The target is a plasmid stabilization protein from unclassified Elusimicrobiota, possibly a single domain of it.

Target sequence: MRIRYLTSFTRTFEYLSQQEQTKTADTISELVNFLDKKTHPSKGLGVKKLRKNLYEVRVNIKTRILFKILPDLIAFVIIGSHDEIKRYLNNL

Starting nanobody, numbered sequentially along the chain: QVQLQESGGGLVQPGGSLRLSCSASGSGVSFAIMGWYRQALGKQRELVANIRKKVAPIYIDSVKGRFTISRDNAKNMVYLQMNSLKPEDTAVYFCNAVPPGRDLTQFGDEYWGQGTQVTVSS

The two are predicted to dock like this:
């Protein structure tokens, strides 16, 4: 599984607190291991499909990660609230 | 033109340690991701670990707790400290580097080293 981080992800990640950055990295690691090895995810991973090839995963009650899945590639797009992710997608 | 060169591979006994190094040369390009992949004989190349600025590293489960990836941005170097090595870690290890992606239509090109052999055998 190849991994990409878009500039928009980098920017939104850098504004997170250090505690939220750590939790975000743990969520990404769990997601990548699930997708790469087809292991059974922990029952709390919280992945939701939004559009073709576009998904979100929950980090905590307020924060989610928008990502894209392509053959042998995952691209992390943006971190934000549900409304912030919807706004990002509407402005494409 | 970017060139990646790995070093530090070799033959080691089970339980031993190795430290891989990768240098990136020939560019003013900043890399968002640097990482390590491995390919065992007859298998597909798989992610081992990656690291980027200010994000905790990502490891595959089979190496978590045994391998440590680190990065020296000033020297354009990435390292993989490999401890408690097992025969199943035997593979060619490849360095990987990726510039930032701009948007959903452009994810950035990737660069690969030529690989360094790691063999874990009693």
């Amino acid at each position: 599984m190849r991994i990409r981080y878009l500039t928009s992800f980098t920017r939104t990640f850098e504004y997170l607190s250090q505690q939220e950055q750590t939790k975000t990295a743990d969520t990404i690691s769990e997601l990548v291991n699930f997708l790469d090895k087809k292991t059974h995810p922990s029952k709390g991973l919280g992945v939701k499909k939004l559009r073709k090839n576009l998904y979100e995963v929950r980090v905590n009650i307020k924060t989610r990660i928008l990502f894209k899945i392509l053959p042998d590639l995952i691209a992390f797009v943006i971190i934000g609230s549900h409304d912030e992710i919807k706004r990002y997608l509407n402005n494409l | 033109q970017v060139q990646l060169q790995e070093s530090g591979g070799g033959l080691v006994q089970p339980g031993g340690s190795l430290r891989l190094s990768c240098s990136a040369s020939g560019s003013g390009v900043s890399f968002a991701i640097m990482g390590w992949y491995r390919q065992a004989l007859g298998k597909q190349r798989e992610l081992v670990a990656n690291i980027r600025k200010k994000v905790a590293p990502i490891y595959i489960d089979s190496v978590k707790g045994r391998f440590t990836i680190s990065r020296d941005n000033a020297k354009n170097m990435v390292y993989l400290q490999m401890n408690s090595l097992k025969p199943e870690d035997t593979a060619v290890y490849f360095c990987n580097a990726v510039p930032p992606g701009r948007d959903l239509t452009q994810f950035g090109d990737e660069y690969w080293g030529q690989g360094t052999q790691v063999t874990v055998s009693s």

All structures and binding effects described here are computed rather than measured.

## Candidate 1: P100R

P100R, in CDR3, scores below the starting design, which remains the reference. Neither can be placed reliably on the target, so contacts offer no explanation.

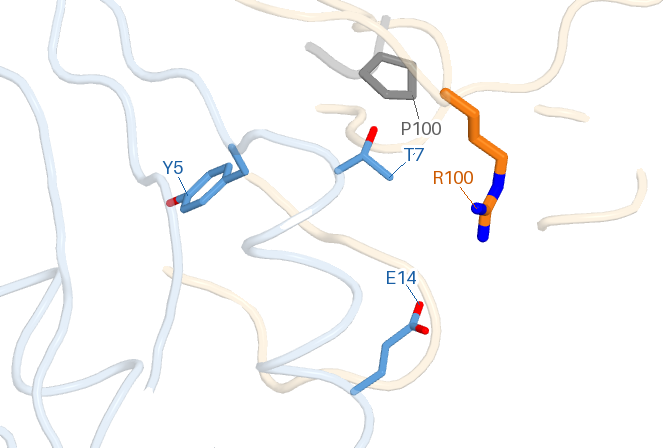
P100R near target Tyr5, Thr7 and Glu14, with the old side chain gray, the new one orange and target residues blue. Here and below, any dashes link polar atoms that lie close in one sampled model; some don't hold up in repeat predictions, and the text doesn't count them.

## Candidate 2: R52F+K53R

With R52F+K53R in CDR2, the nanobody is predicted to bind far more tightly. A defined pose emerges: Phe52 rests against target Tyr5, Phe9 and Phe13, while Arg53 forms a salt bridge with target Glu14. Aromatic packing and charge pairing plausibly both help, though their shares cannot be separated. This candidate becomes the reference.

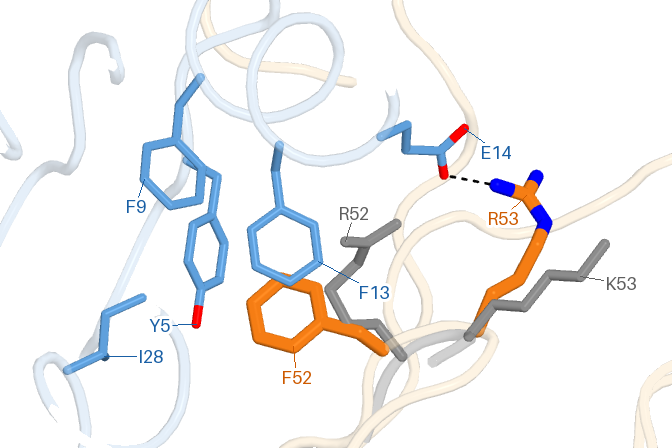
R52F+K53R with target Tyr5, Phe9, Phe13, Glu14 and Ile28, the old binder superimposed on the new pose.

## Candidate 3: R53I

R53I is predicted to destabilize the complex. Uncharged isoleucine loses the salt bridge to target Glu14 and finds no lasting partner. Although binder Lys64 gains a hydrogen bond to target Ser29, the result suggests that the charge pair matters.

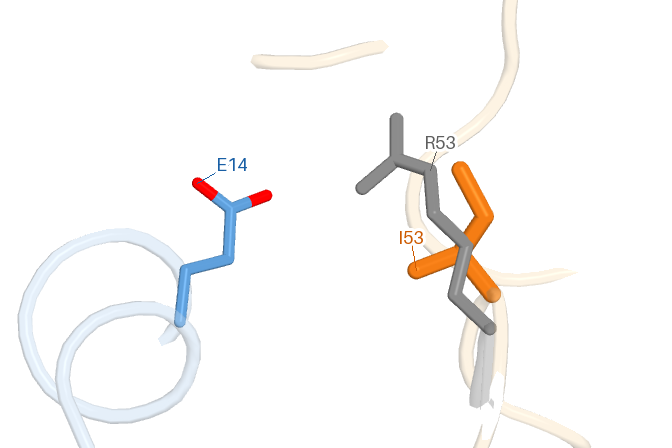
R53I beside target Glu14.

## Candidate 4: V55Y

The CDR2 edit V55Y is inferior by the score. Valine lies against target Gln18 and Gln21, whereas tyrosine meets target Phe13 in a shifted pose. Binder Tyr37, Leu47 and Asn50 lose hydrogen bonds, and binder Arg45 approaches the like-charged target Arg2. The ring may be too bulky for the original arrangement.

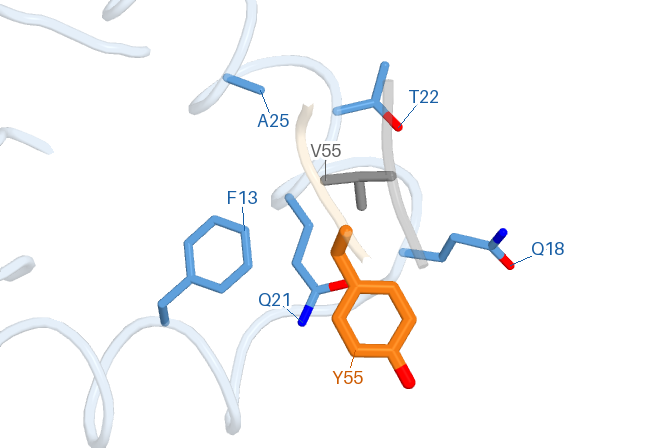
V55Y with target Phe13, Gln18, Gln21, Thr22 and Ala25.

## Candidate 5: K54S

K54S, also in CDR2, is predicted to stabilize the complex. Lysine only grazes target Gln18 and Gln21; serine makes a backbone hydrogen bond with Gln18 and another hydrogen bond with Gln21. A small, neutral polar residue appears to suit these amides. The reference now carries R52F+K53R+K54S.

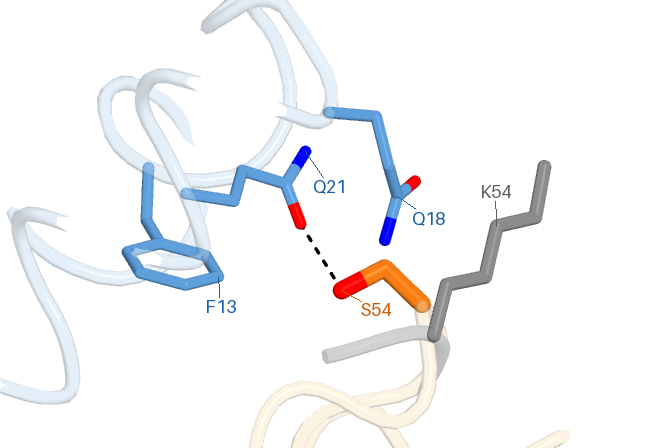
K54S with target Phe13, Gln18 and Gln21.

## Candidate 6: P100R+E110D

The CDR3 pair P100R+E110D scores below the reference. Unlike proline, Arg100 engages the target, pairing with its Glu14, but binder Arg53 loses that same partner. Meanwhile, the shorter Asp110 gives up glutamate's salt bridges to target Arg2 and Arg4. One bridge is merely traded while others vanish, which may explain the result.

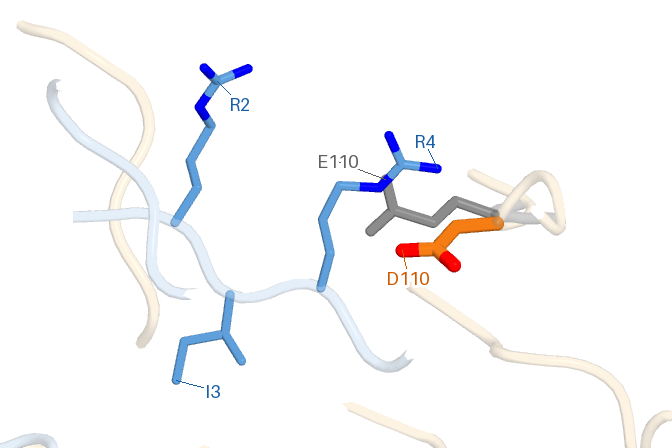
E110D with target Arg2, Ile3 and Arg4.

## Candidate 7: F107E

F107E in CDR3 is predicted to bind much more weakly. Phenylalanine covers target Arg4, Leu6 and Ala75; glutamate keeps only Leu6. Binder Asp103 and Leu104 also lose contacts with target Thr7 and Ser8. A carboxylate is probably a poor substitute for a ring on this largely nonpolar patch.

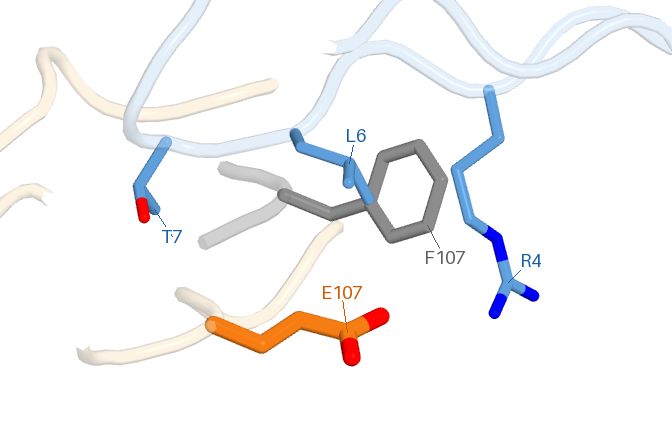
F107E with target Arg4, Leu6 and Thr7, the old binder superimposed on the new pose.

## Candidate 8: D109Y

By the score, D109Y in CDR3 is far inferior. Neither side chain holds a steady target contact, yet the pose moves and binder Tyr37, Leu47 and Asn50 lose hydrogen bonds. Local contacts do not explain this; an effect on loop shape is possible.

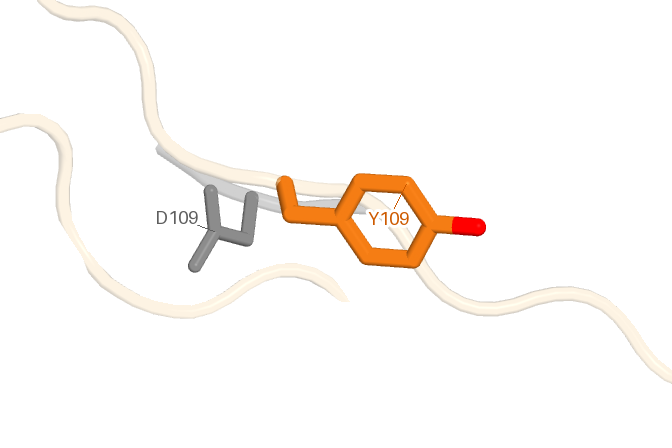
D109Y, the old binder superimposed on the new pose, with no target residue near enough to draw.

## Candidate 9: F107L

F107L scores below the reference. Leucine makes a backbone hydrogen bond with target Arg4 but loses the ring's packing on target Arg4, Leu6 and Ala75. Binder Leu104 and Gln106 lose backbone bonds too. Leucine costs less than glutamate, but hydrophobicity alone seems insufficient here.

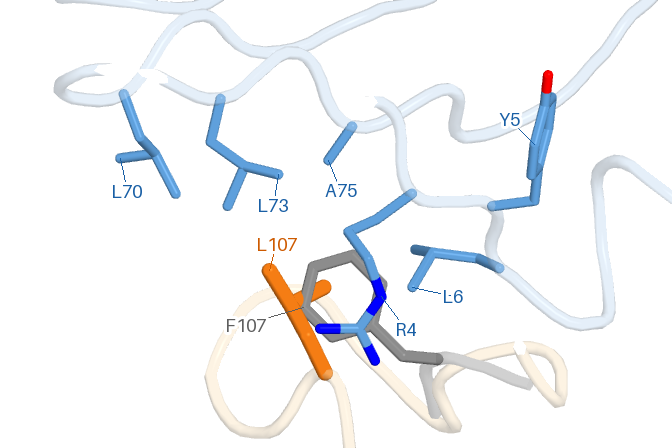
F107L with target Arg4, Tyr5, Leu6, Leu70, Leu73 and Ala75.

## Candidate 10: A56S

With A56S in CDR2, the nanobody is predicted to bind more weakly. Both residues only brush target Gln21, Thr22 and Ala25, and serine drops a faint contact with target Phe13. The hydroxyl gains no bond to the target, but these small differences leave the cause unclear.

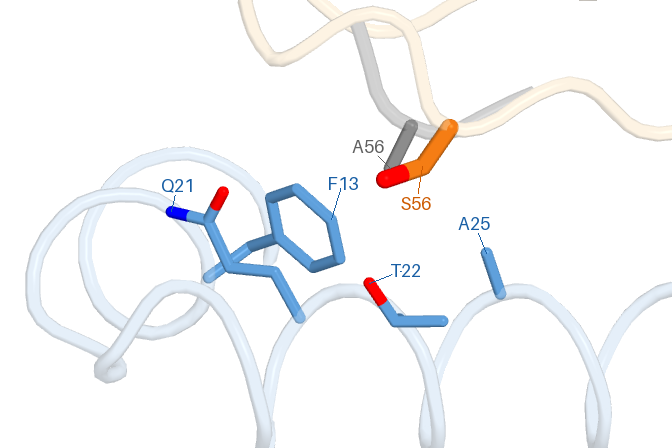
A56S with target Phe13, Gln21, Thr22 and Ala25.

## Candidate 11: A56T+L104Y

A56T+L104Y is inferior to the reference by the score. Thr56 packs against target Phe13 and Gln21 and hydrogen-bonds to target Gln18 and Gln21. In CDR3, Tyr104 keeps leucine's packing on target Ser8 and Arg11 but leaves Thr7, and binder Y59's backbone bond to target Asn33 disappears. Added contacts do not guarantee a gain, and neither edit can be blamed alone.

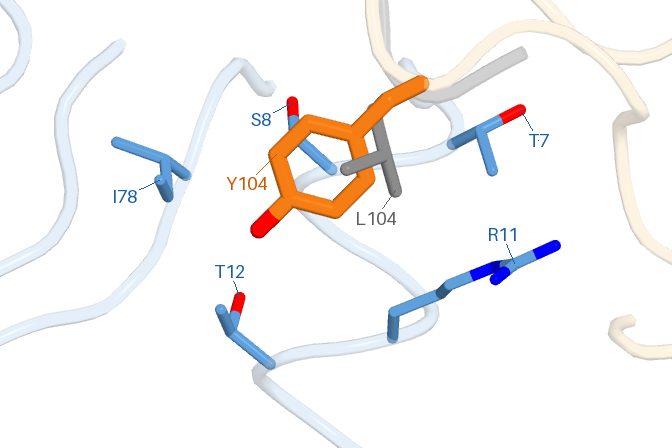
L104Y with target Thr7, Ser8, Arg11, Thr12 and Ile78.

## Candidate 12: F52L+Q106K

F52L+Q106K is predicted to destabilize the complex greatly. Leu52 still reaches the same target aromatics, but Lys106 in CDR3 loses glutamine's backbone hydrogen bonds with target Thr7. The pose shifts, costing binder Leu47, Asn50 and Ser54 hydrogen bonds. Either edit, or both, could be responsible.

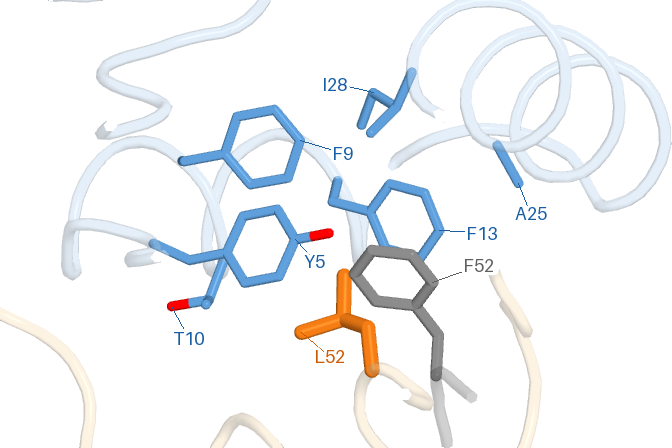
F52L with target Tyr5, Phe9, Thr10, Phe13, Ala25 and Ile28.

## Candidate 13: R53H+Q106S

R53H+Q106S scores below the reference. His53 leans on target Phe13 instead of pairing with Glu14, and Ser106 loses the bonds to target Thr7. In the altered pose, binder Tyr37 and Leu47 also lose contacts. The missing salt bridge echoes R53I, though both edits may contribute.

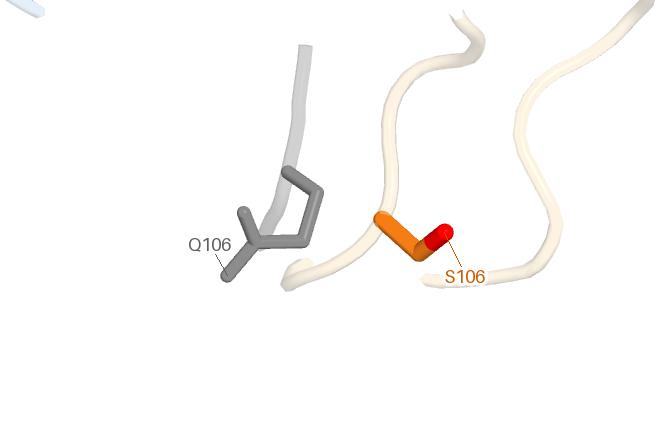
Q106S, the old binder superimposed on the new pose, with no target residue near enough to draw.

## Candidate 14: Y59I+L104V

Y59I+L104V is predicted to bind far more weakly. Ile59 in CDR2 keeps a backbone hydrogen bond with target Asn33 but loses the one with Ser29. As the binder shifts, Val104 leaves target Thr7, Ser8 and Arg11 for Leu6 and Lys68. Disturbing both loops together probably undermines the fit.

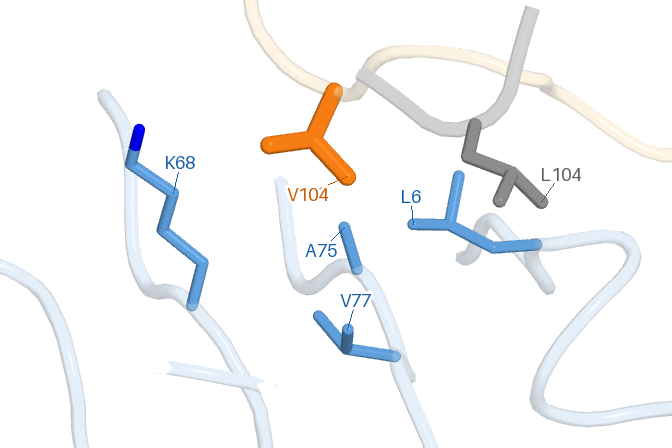
L104V with target Leu6, Lys68, Ala75 and Val77, the old binder superimposed on the new pose.

## Candidate 15: I33V+R102Q

I33V+R102Q is predicted to destabilize the complex. Val33 in CDR1 preserves packing on target Tyr5, while Gln102 in CDR3 trades a glancing contact with target Thr7 for one with Leu6. The cost may lie elsewhere, since binder Asp103 and Leu104 lose contacts with Thr7.

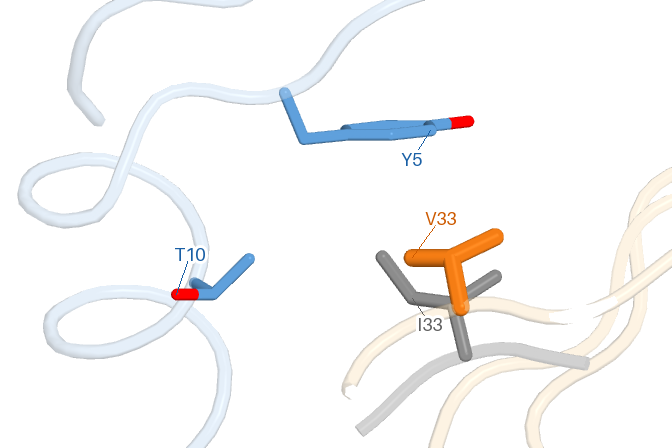
I33V with target Tyr5 and Thr10.

## Candidate 16: F107P+E110D

F107P+E110D scores far below the reference. Pro107 only skims target Arg4, giving up the ring's packing, and Asp110 keeps the salt bridge to target Arg4 but not Arg2. Binder Leu104 also loses contacts. Reduced packing and reach probably combine.

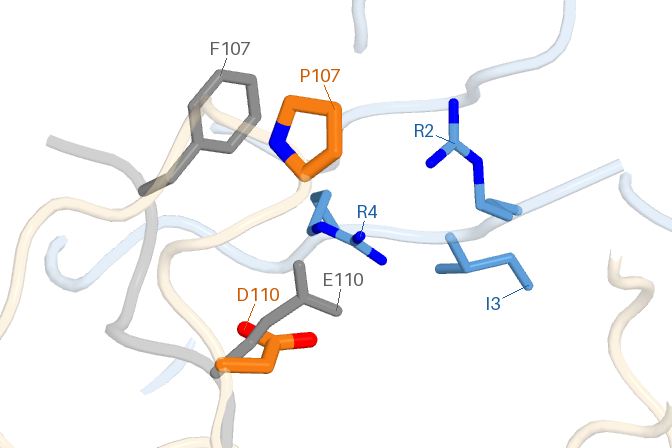
F107P+E110D with target Arg2, Ile3 and Arg4, the old binder superimposed on the new pose.

## Candidate 17: S54D

S54D is inferior by the score. Aspartate loses serine's hydrogen bonds with target Gln18 and Gln21 and makes no stable contact in their place. Since lysine also trails serine, this site seems to prefer a small, uncharged side chain.

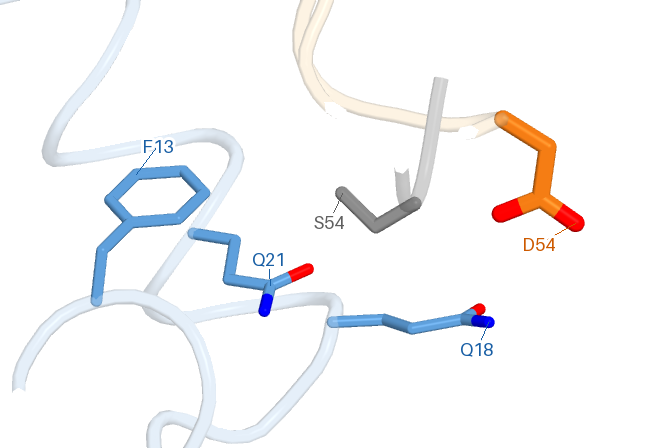
S54D with target Phe13, Gln18 and Gln21.

## Candidate 18: R102Q+E110Y

R102Q+E110Y is predicted to bind much more weakly. Gln102 gains a backbone hydrogen bond with target Thr7, and Tyr110 packs on target Arg4 and bonds to the backbone of target Tyr5. However, glutamate's salt bridges disappear, as do binder Leu104's bonds to target Ser8. These losses likely outweigh the gains.

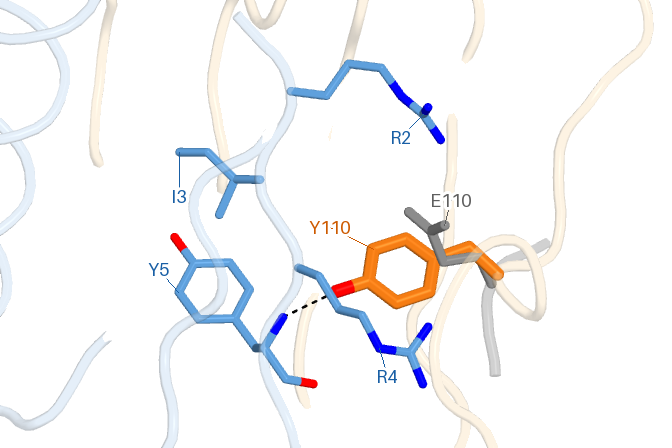
E110Y with target Arg2, Ile3, Arg4 and Tyr5.

## What the predictions favor

The best design is candidate 5, carrying R52F+K53R+K54S. It scores far above the start and has a confidently modelled interface.

Final sequence: QVQLQESGGGLVQPGGSLRLSCSASGSGVSFAIMGWYRQALGKQRELVANIFRSVAPIYIDSVKGRFTISRDNAKNMVYLQMNSLKPEDTAVYFCNAVPPGRDLTQFGDEYWGQGTQVTVSS

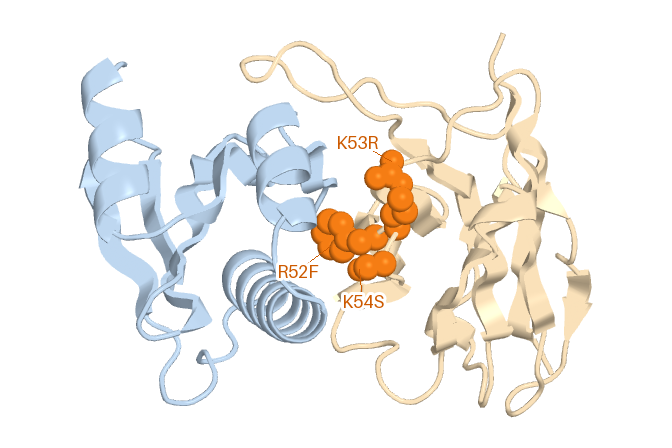
The final complex, with the target pale blue, the binder pale orange and side chains that differ from the start as orange spheres.

In CDR2, the predictions favor arginine at 53 for target Glu14 and a small, neutral hydrogen-bonding residue at 54 for target Gln18 and Gln21. Phe52 fits the target's Tyr5, Phe9 and Phe13 cluster, although its contribution is never isolated.

In CDR3, they favor phenylalanine at 107, over target Arg4, Leu6 and Ala75. Paired edits also suggest keeping Glu110, long and acidic enough to reach target Arg2 and Arg4, along with Leu104 and Gln106, which make backbone bonds with target Ser8 and Thr7. Binder Tyr37, Leu47 and Asn50 hold the target's N-terminal segment, and their bonds often break when the pose shifts.

The predictions argue against tyrosine at 55 or 109, serine at 56, a charge at 54, and losing the positive charge at 53 or the ring at 107. Above all, they disfavor new contacts gained at the expense of existing salt bridges and backbone hydrogen bonds.